# Substitutions in a minibinder against thiamine-phosphate synthase

Target, thiamine-phosphate synthase from Marinobacter nauticus: MGTVRSQIRPGLYAITDNRLTPADTLIVSVEAALAGGARLVQYRDKGSTASERLVQARNLNSLCQGFDVPLLINDDPELAARVGAAGVHLGQDDCSLVDARRLLGEHAIIGITCHHSLNLAQTAVDGGADYLAFGRFYDSATKPGAPPASPDVLTEAKALGLPITAIGGITGNNAEPLIRAGADLVAVVGGLFGGQPSDIEARAKAFNRQFARHHPLFSLSE

Starting binder, 66 residues: MSLEELERNFEKHLDNMKELVKLFEEFLNSGKVDEKMTGFYLLYLGQAVIIYDIYKRYIKETREAQ

Two binder helices lie across a mostly helical site. The target offers nonpolar surface at Ile27, Val55, Leu63, Gly66 and Phe67, polar groups at Asn59 and Ser62, and charges including Glu31, Arg58 and Asp68. From here on, target residues are labelled as such, and all others are the binder's.

Every structure and binding outcome here is computed rather than measured. Each mutant is built on and compared with the current lead, initially the starting binder.

## Y58K

The Y58K mutant may well bind as tightly as the current lead. On helix 2, Tyr58 rests against target Phe67, while lysine reaches target Gly66 as well. Its methylene chain can apparently stand in for the ring. The lead is unchanged.

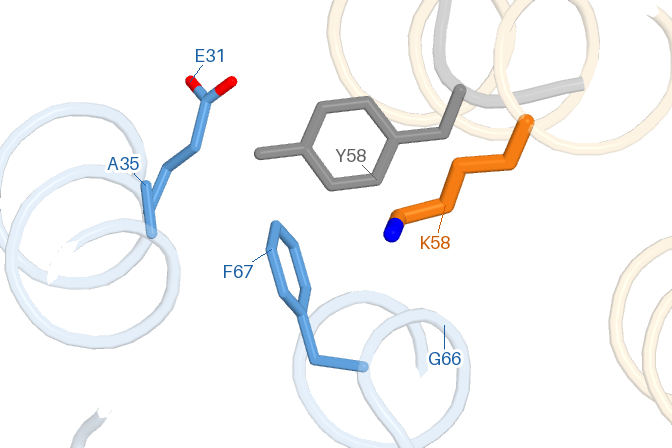
Y58K, with the old side chain gray, the new one orange, and target Glu31, Ala35, Gly66 and Phe67 blue. Throughout, dashed lines are the polar contacts of just the one model drawn; the description keeps to bonds found in a majority of the models.

## L43V

The predicted outlook for L43V is neutral. Both side chains reach from helix 2 to target loop residues Ala23 and Asp24, so leucine's extra length seems unnecessary. Leu43 stays.

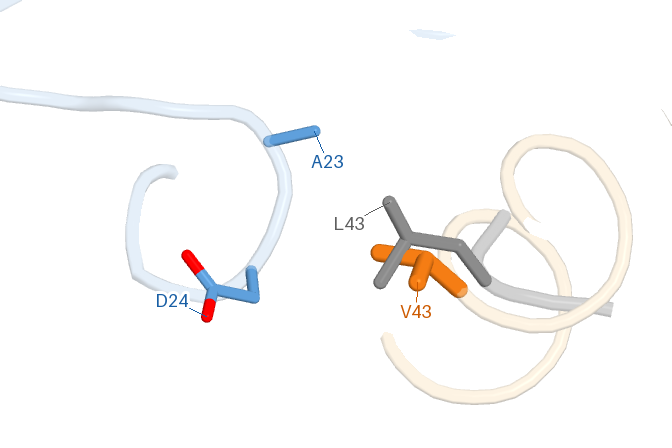
L43V beside target Ala23 and Asp24.

## M37N+A48Q+Y55K

With M37N+A48Q+Y55K, the modelled hold is far looser, and the mutant is dropped. Positions 37 and 48 make little target contact before or after. Tyr55 hydrogen-bonds to the backbone of target Ser62 and Gly66 and covers the latter, whereas lysine keeps only the serine bond. Several helix 1 contacts also disappear. Glycine leaves backbone exposed for a ring to lie on, making Y55K the likeliest cause, though it is not isolated.

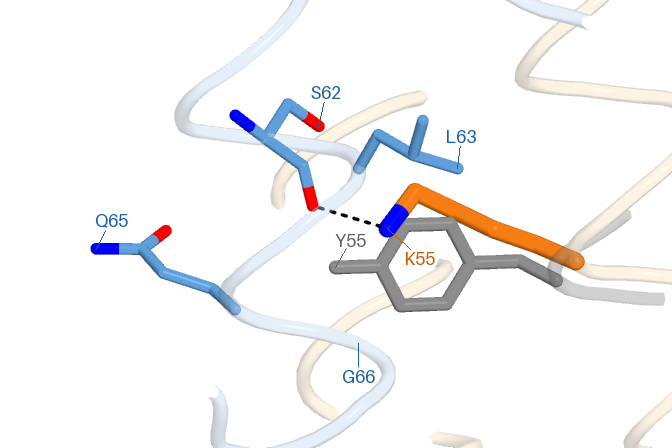
Y55K beside target Ser62, Leu63, Gln65 and Gly66.

## N9R+Y58K

On this prediction, N9R+Y58K would make binding stronger. On helix 1, Arg9 preserves asparagine's packing and backbone hydrogen bond with target Gln65 and adds a salt bridge to target Asp68. Lys58 again spans target Gly66 and Phe67. Since Y58K alone is neutral, the new charge pair probably explains the gain. This mutant becomes the current lead.

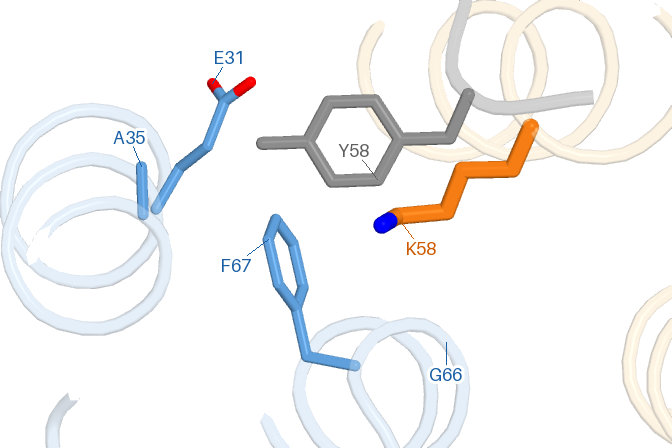
Y58K beside target Glu31, Ala35, Gly66 and Phe67.

## E5K+R9N+I50H

The computed call for E5K+R9N+I50H is better. Restoring Asn9 gives up the bridge to target Asp68, but Lys5 takes it over, replacing a like-charged glutamate that made no lasting contact. On helix 2, Ile50 only grazes target Ile27, whereas histidine packs against and hydrogen-bonds to target Glu31. Either new pairing could contribute. All three substitutions enter the lead.

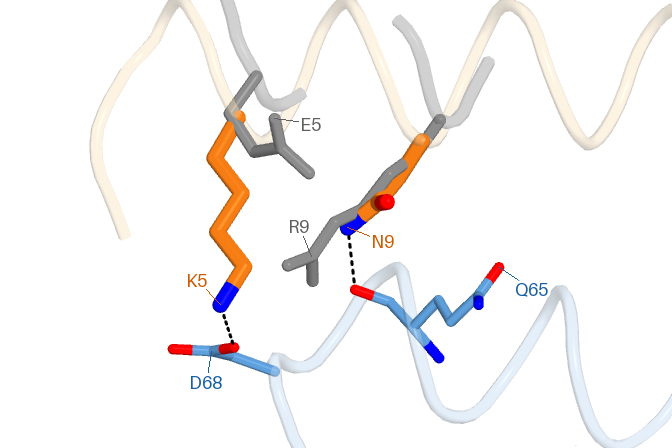
R9N and E5K beside target Gln65 and Asp68.

## M1N+L23I

The M1N+L23I mutant may well match the current lead in predicted affinity. Asn1 loses methionine's contacts with target Gly66 and Asp68, but Leu6 and Lys5 pack there instead, perhaps compensating. Ile23 settles against target Val55, which leucine only brushes. Neither substitution is kept.

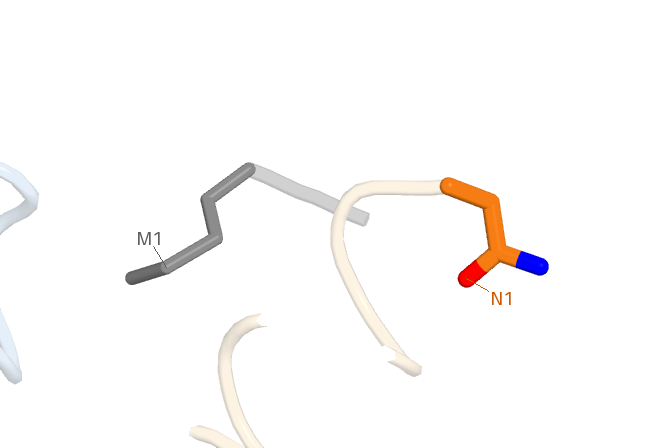
M1N, with the old binder overlaid on the new pose and no target residue near enough to draw.

## L43Y

The predicted outlook for L43Y is slightly positive. Leucine simply leans on target Ala23 and Asp24, while tyrosine packs against that aspartate and hydrogen-bonds to its backbone, which plausibly suits an exposed loop. Nearby, Phe40 gains contact with target Val55 and Gln56, and Tyr44 replaces Gln47 in bonding to the backbone of target Ala23. Tyr43 joins the lead.

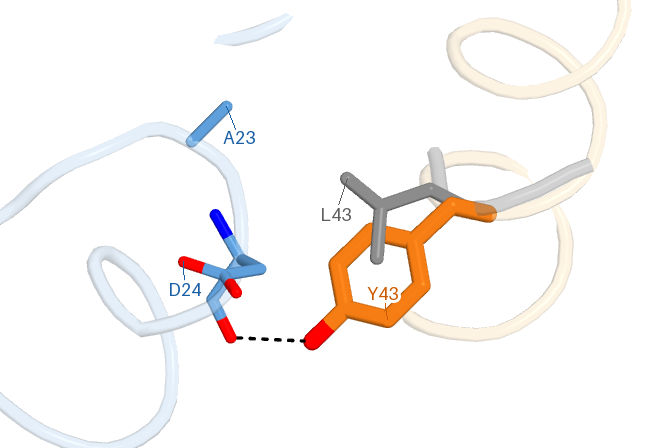
L43Y beside target Ala23 and Asp24.

## Q47V+H50S+K58A

With Q47V+H50S+K58A, the modelled hold is neither tighter nor looser. Val47 retains contact with target Ile27 and adds target Asn59. Ser50 lets go of target Glu31, Ala58 leaves target Gly66 and Phe67, and Tyr44 loses hydrogen bonds. Valine may offset these losses, or they may matter little. The lead stands.

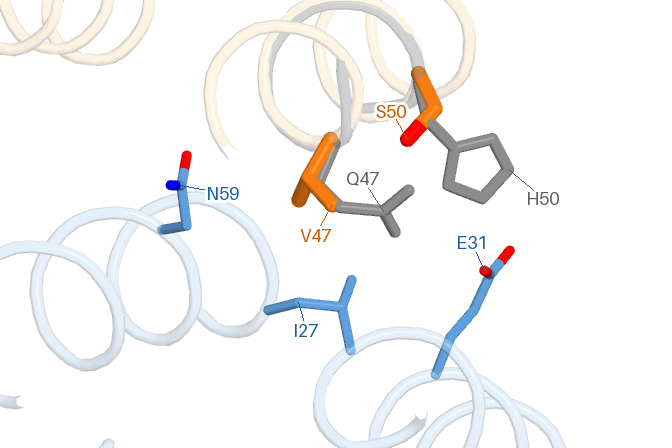
Q47V and H50S beside target Ile27, Glu31 and Asn59.

## Y44A+Y55F

On this prediction, Y44A+Y55F would leave binding about the same, so neither is adopted. Tyr44 touches target Ala23, Ile27, Val55, Gln56 and Asn59, yet alanine keeps only the bond from its own backbone to that asparagine. The contacts do not explain this tolerance. Phe55 loses tyrosine's hydrogen bonds but still covers target Gly66, suggesting that the ring matters more than the hydroxyl.

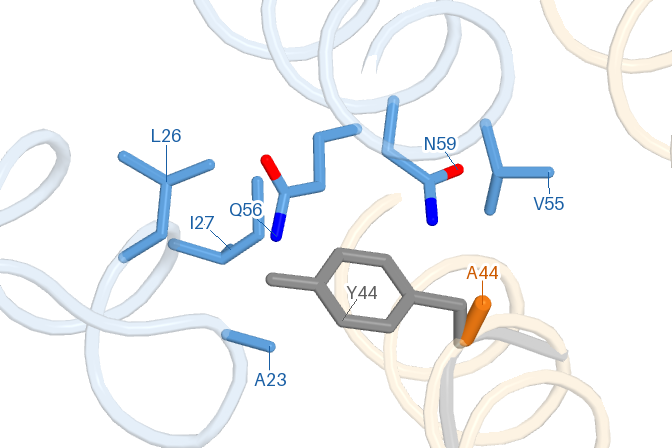
Y44A beside target Ala23, Ile27, Val55, Gln56 and Asn59.

## K5Y+N16K+Y41F

The computed call for K5Y+N16K+Y41F is far worse. Tyr5 cannot form the salt bridge to target Asp68, and Phe41 loses tyrosine's contact with target Val55. Asn16 packs against target Arg58 and hydrogen-bonds to target Asn59, while lysine does neither, possibly repelled by the arginine. The whole binder sits differently, so no single substitution can be blamed. All are discarded.

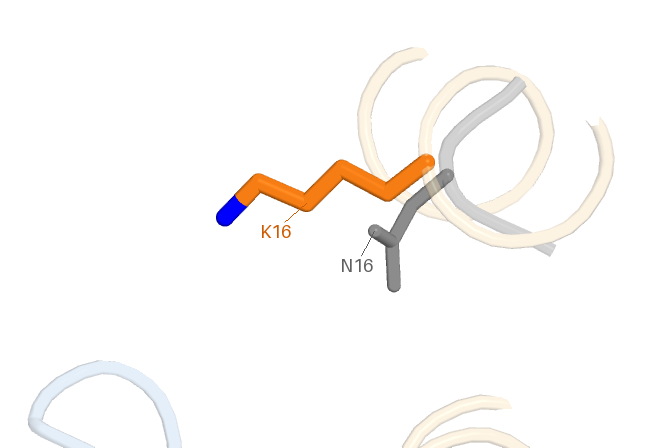
N16K, with the old binder overlaid on the new pose and no target residue near enough to draw.

## E19Y

Taken alone, E19Y is expected to bind about as tightly as the current lead. Both side chains extend from helix 1 to lie against target Arg58. Arginine can pair with an acid or a ring, so the exchange may be an even one. Glu19 stays.

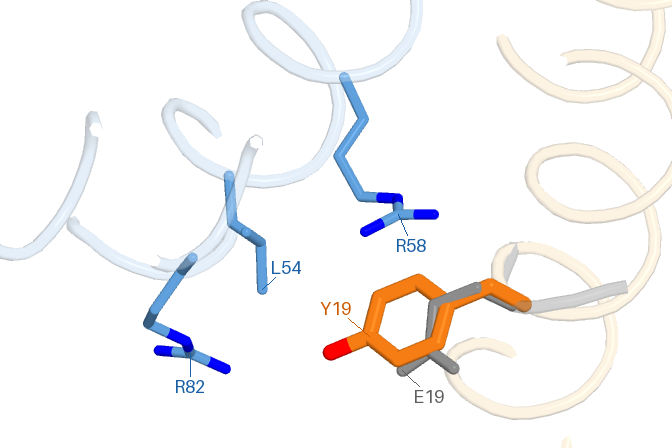
E19Y beside target Leu54, Arg58 and Arg82.

## K58W

The predicted outlook for K58W is neutral. Tryptophan meets target Gly66 and Phe67 just as lysine does, while Tyr44 and Ile54 lose some contact. Extra bulk seems to offer nothing here, and Lys58 remains.

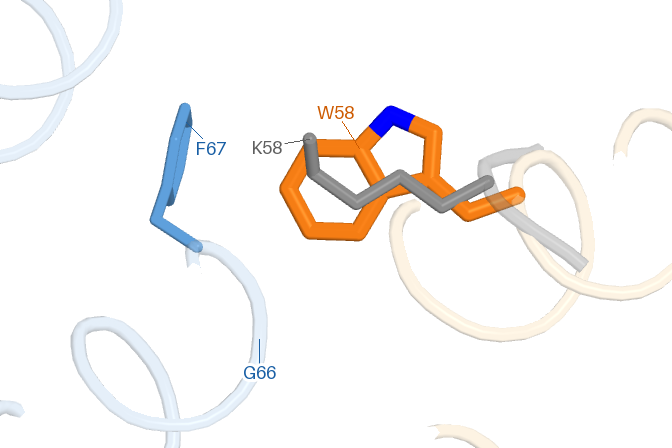
K58W beside target Gly66 and Phe67.

## Q47K+K58S

With Q47K+K58S, the modelled hold is essentially unchanged. Lys47 lies against target Ile27 as glutamine does. Ser58 falls short of target Gly66 and Phe67, further suggesting that position 58 contributes little. Neither is carried forward.

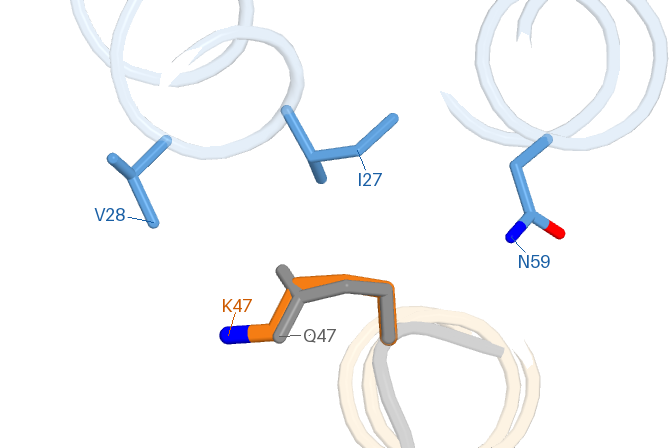
Q47K beside target Ile27, Val28 and Asn59.

## N9Y+I54V

On this prediction, N9Y+I54V would make no real difference. Tyr9 still touches target Gln65 but loses the hydrogen bond, and bonds to target Asn59 lapse elsewhere. The shorter Val54 largely withdraws from target Glu31, which gains a possibly compensating salt bridge from Arg57. The lead stands.

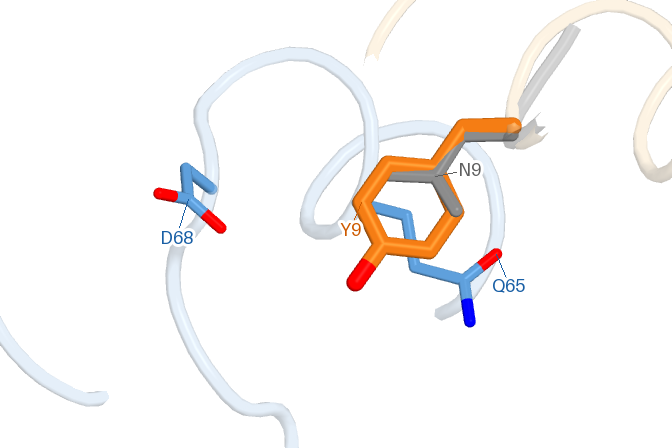
N9Y beside target Gln65 and Asp68.

## M1S+L20Y

The computed call for M1S+L20Y is far worse, and the mutant is set aside. Ser1 loses contact with target Gly66 and Asp68, but the same loss is tolerated in M1N+L23I, which casts suspicion on position 20 of helix 1. Leu20 rests on target Val55. Tyrosine instead reaches target Arg58 and Asn59, while Glu19 loses its packing and Asn16 its hydrogen bond there. The large ring may be displacing its neighbours.

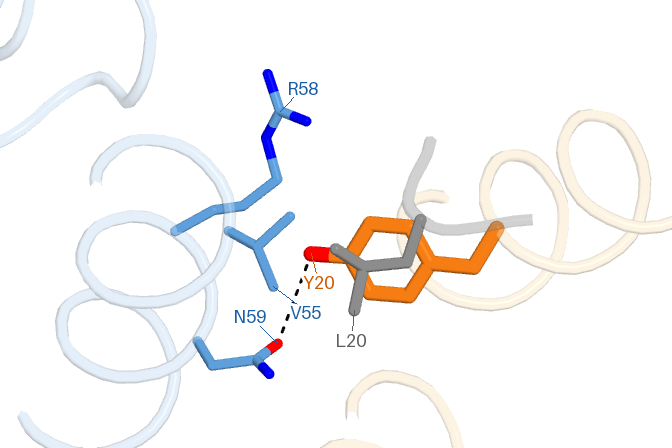
L20Y beside target Val55, Arg58 and Asn59.

## Y44G

Taken alone, Y44G may well equal the current lead in predicted affinity. All of tyrosine's side-chain contacts vanish, leaving the backbone bond to target Asn59. New links from Gln47 to target Ala23 and from Arg57 to target Glu31 may compensate. A well-connected side chain is apparently not always essential, though Tyr44 stays.

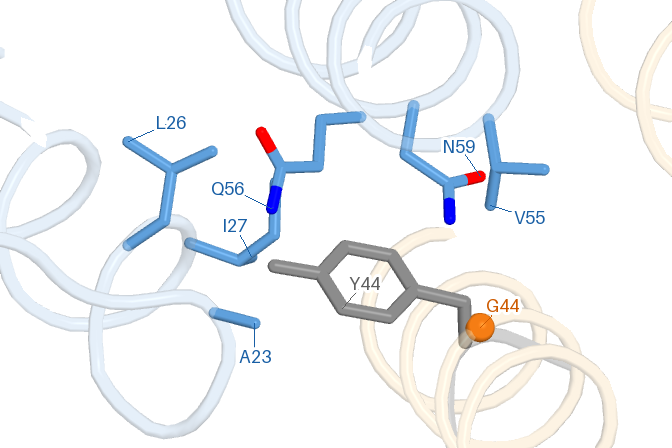
Y44G beside target Ala23, Ile27, Val55, Gln56 and Asn59.

## K12D+Y55F

The predicted outlook for K12D+Y55F is neutral. Position 12 on helix 1 only skims target Gln65 with either charge. Phe55 again sheds its hydrogen bonds but lies on target Gln65 and Gly66, supporting a role for the ring. The lead is unchanged.

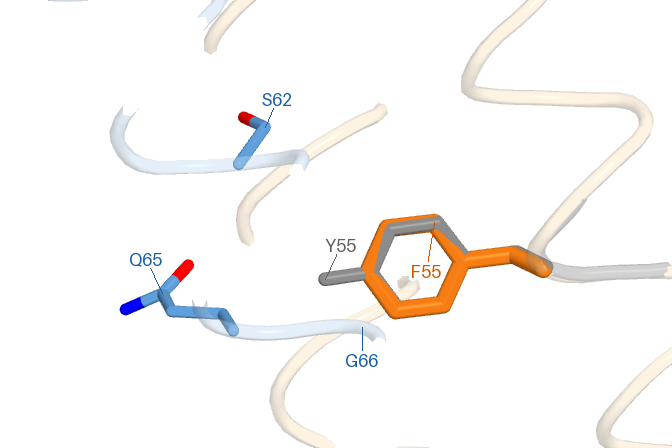
Y55F beside target Ser62, Gln65 and Gly66.

## L20Q

With L20Q, the modelled hold is neither tighter nor looser. Glutamine trades leucine's packing against target Val55 for a hydrogen bond to that residue's backbone. Polarity seems acceptable here, so size is the likelier difficulty with tyrosine. Leu20 is retained.

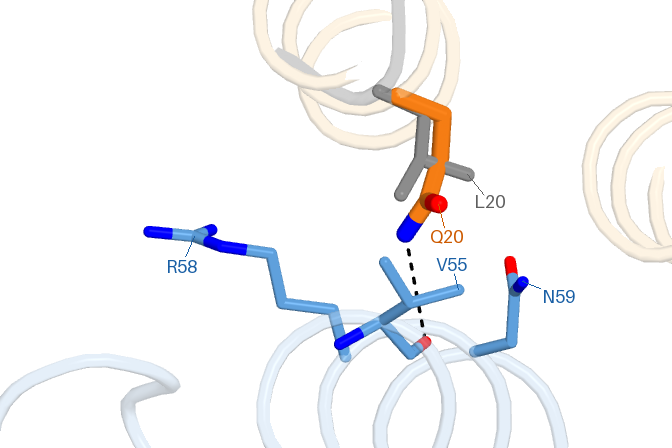
L20Q beside target Val55, Arg58 and Asn59.

## The final lead

The best design carries E5K+L43Y+I50H+Y58K and is predicted to bind far better than the start.

Its sequence: MSLEKLERNFEKHLDNMKELVKLFEEFLNSGKVDEKMTGFYLYYLGQAVHIYDIYKRKIKETREAQ

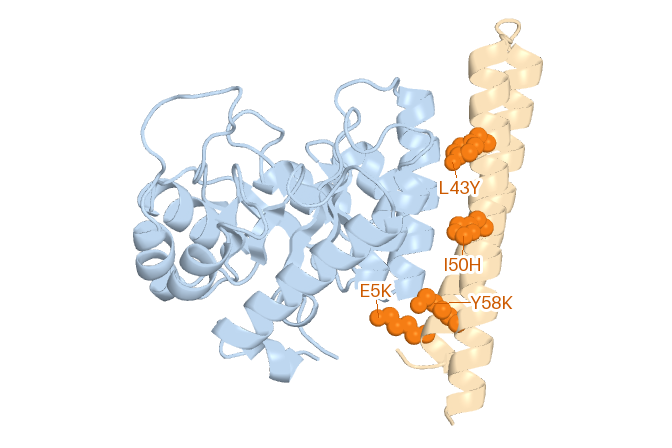
The final complex, with the target pale blue, the binder pale orange and side chains that differ from the start as orange spheres.

## What this target wants

The predictions favor a positive side chain within reach of target Asp68, supplied by Lys5 or Arg9, and slightly favor tyrosine at 43 against the backbone of target Asp24. His50 pairs with target Glu31, although its own benefit is never isolated.

In the centre, the modelled interface rests on His13 against target Ser62, Asn16 against target Asn59, and Ile51 against target Ile27 and Leu63, with positions 13 and 51 untested. The favored designs also keep an aromatic ring at 55 over target Gly66 and a medium-sized side chain at 20 beside target Val55. Positions 44, 47 and 58 accept very different residues.

The predictions caution against lysine at 55, a bulky ring at 20, and losing the charge at 5 while placing lysine at 16. Each warning is inferred from a mutant with several substitutions.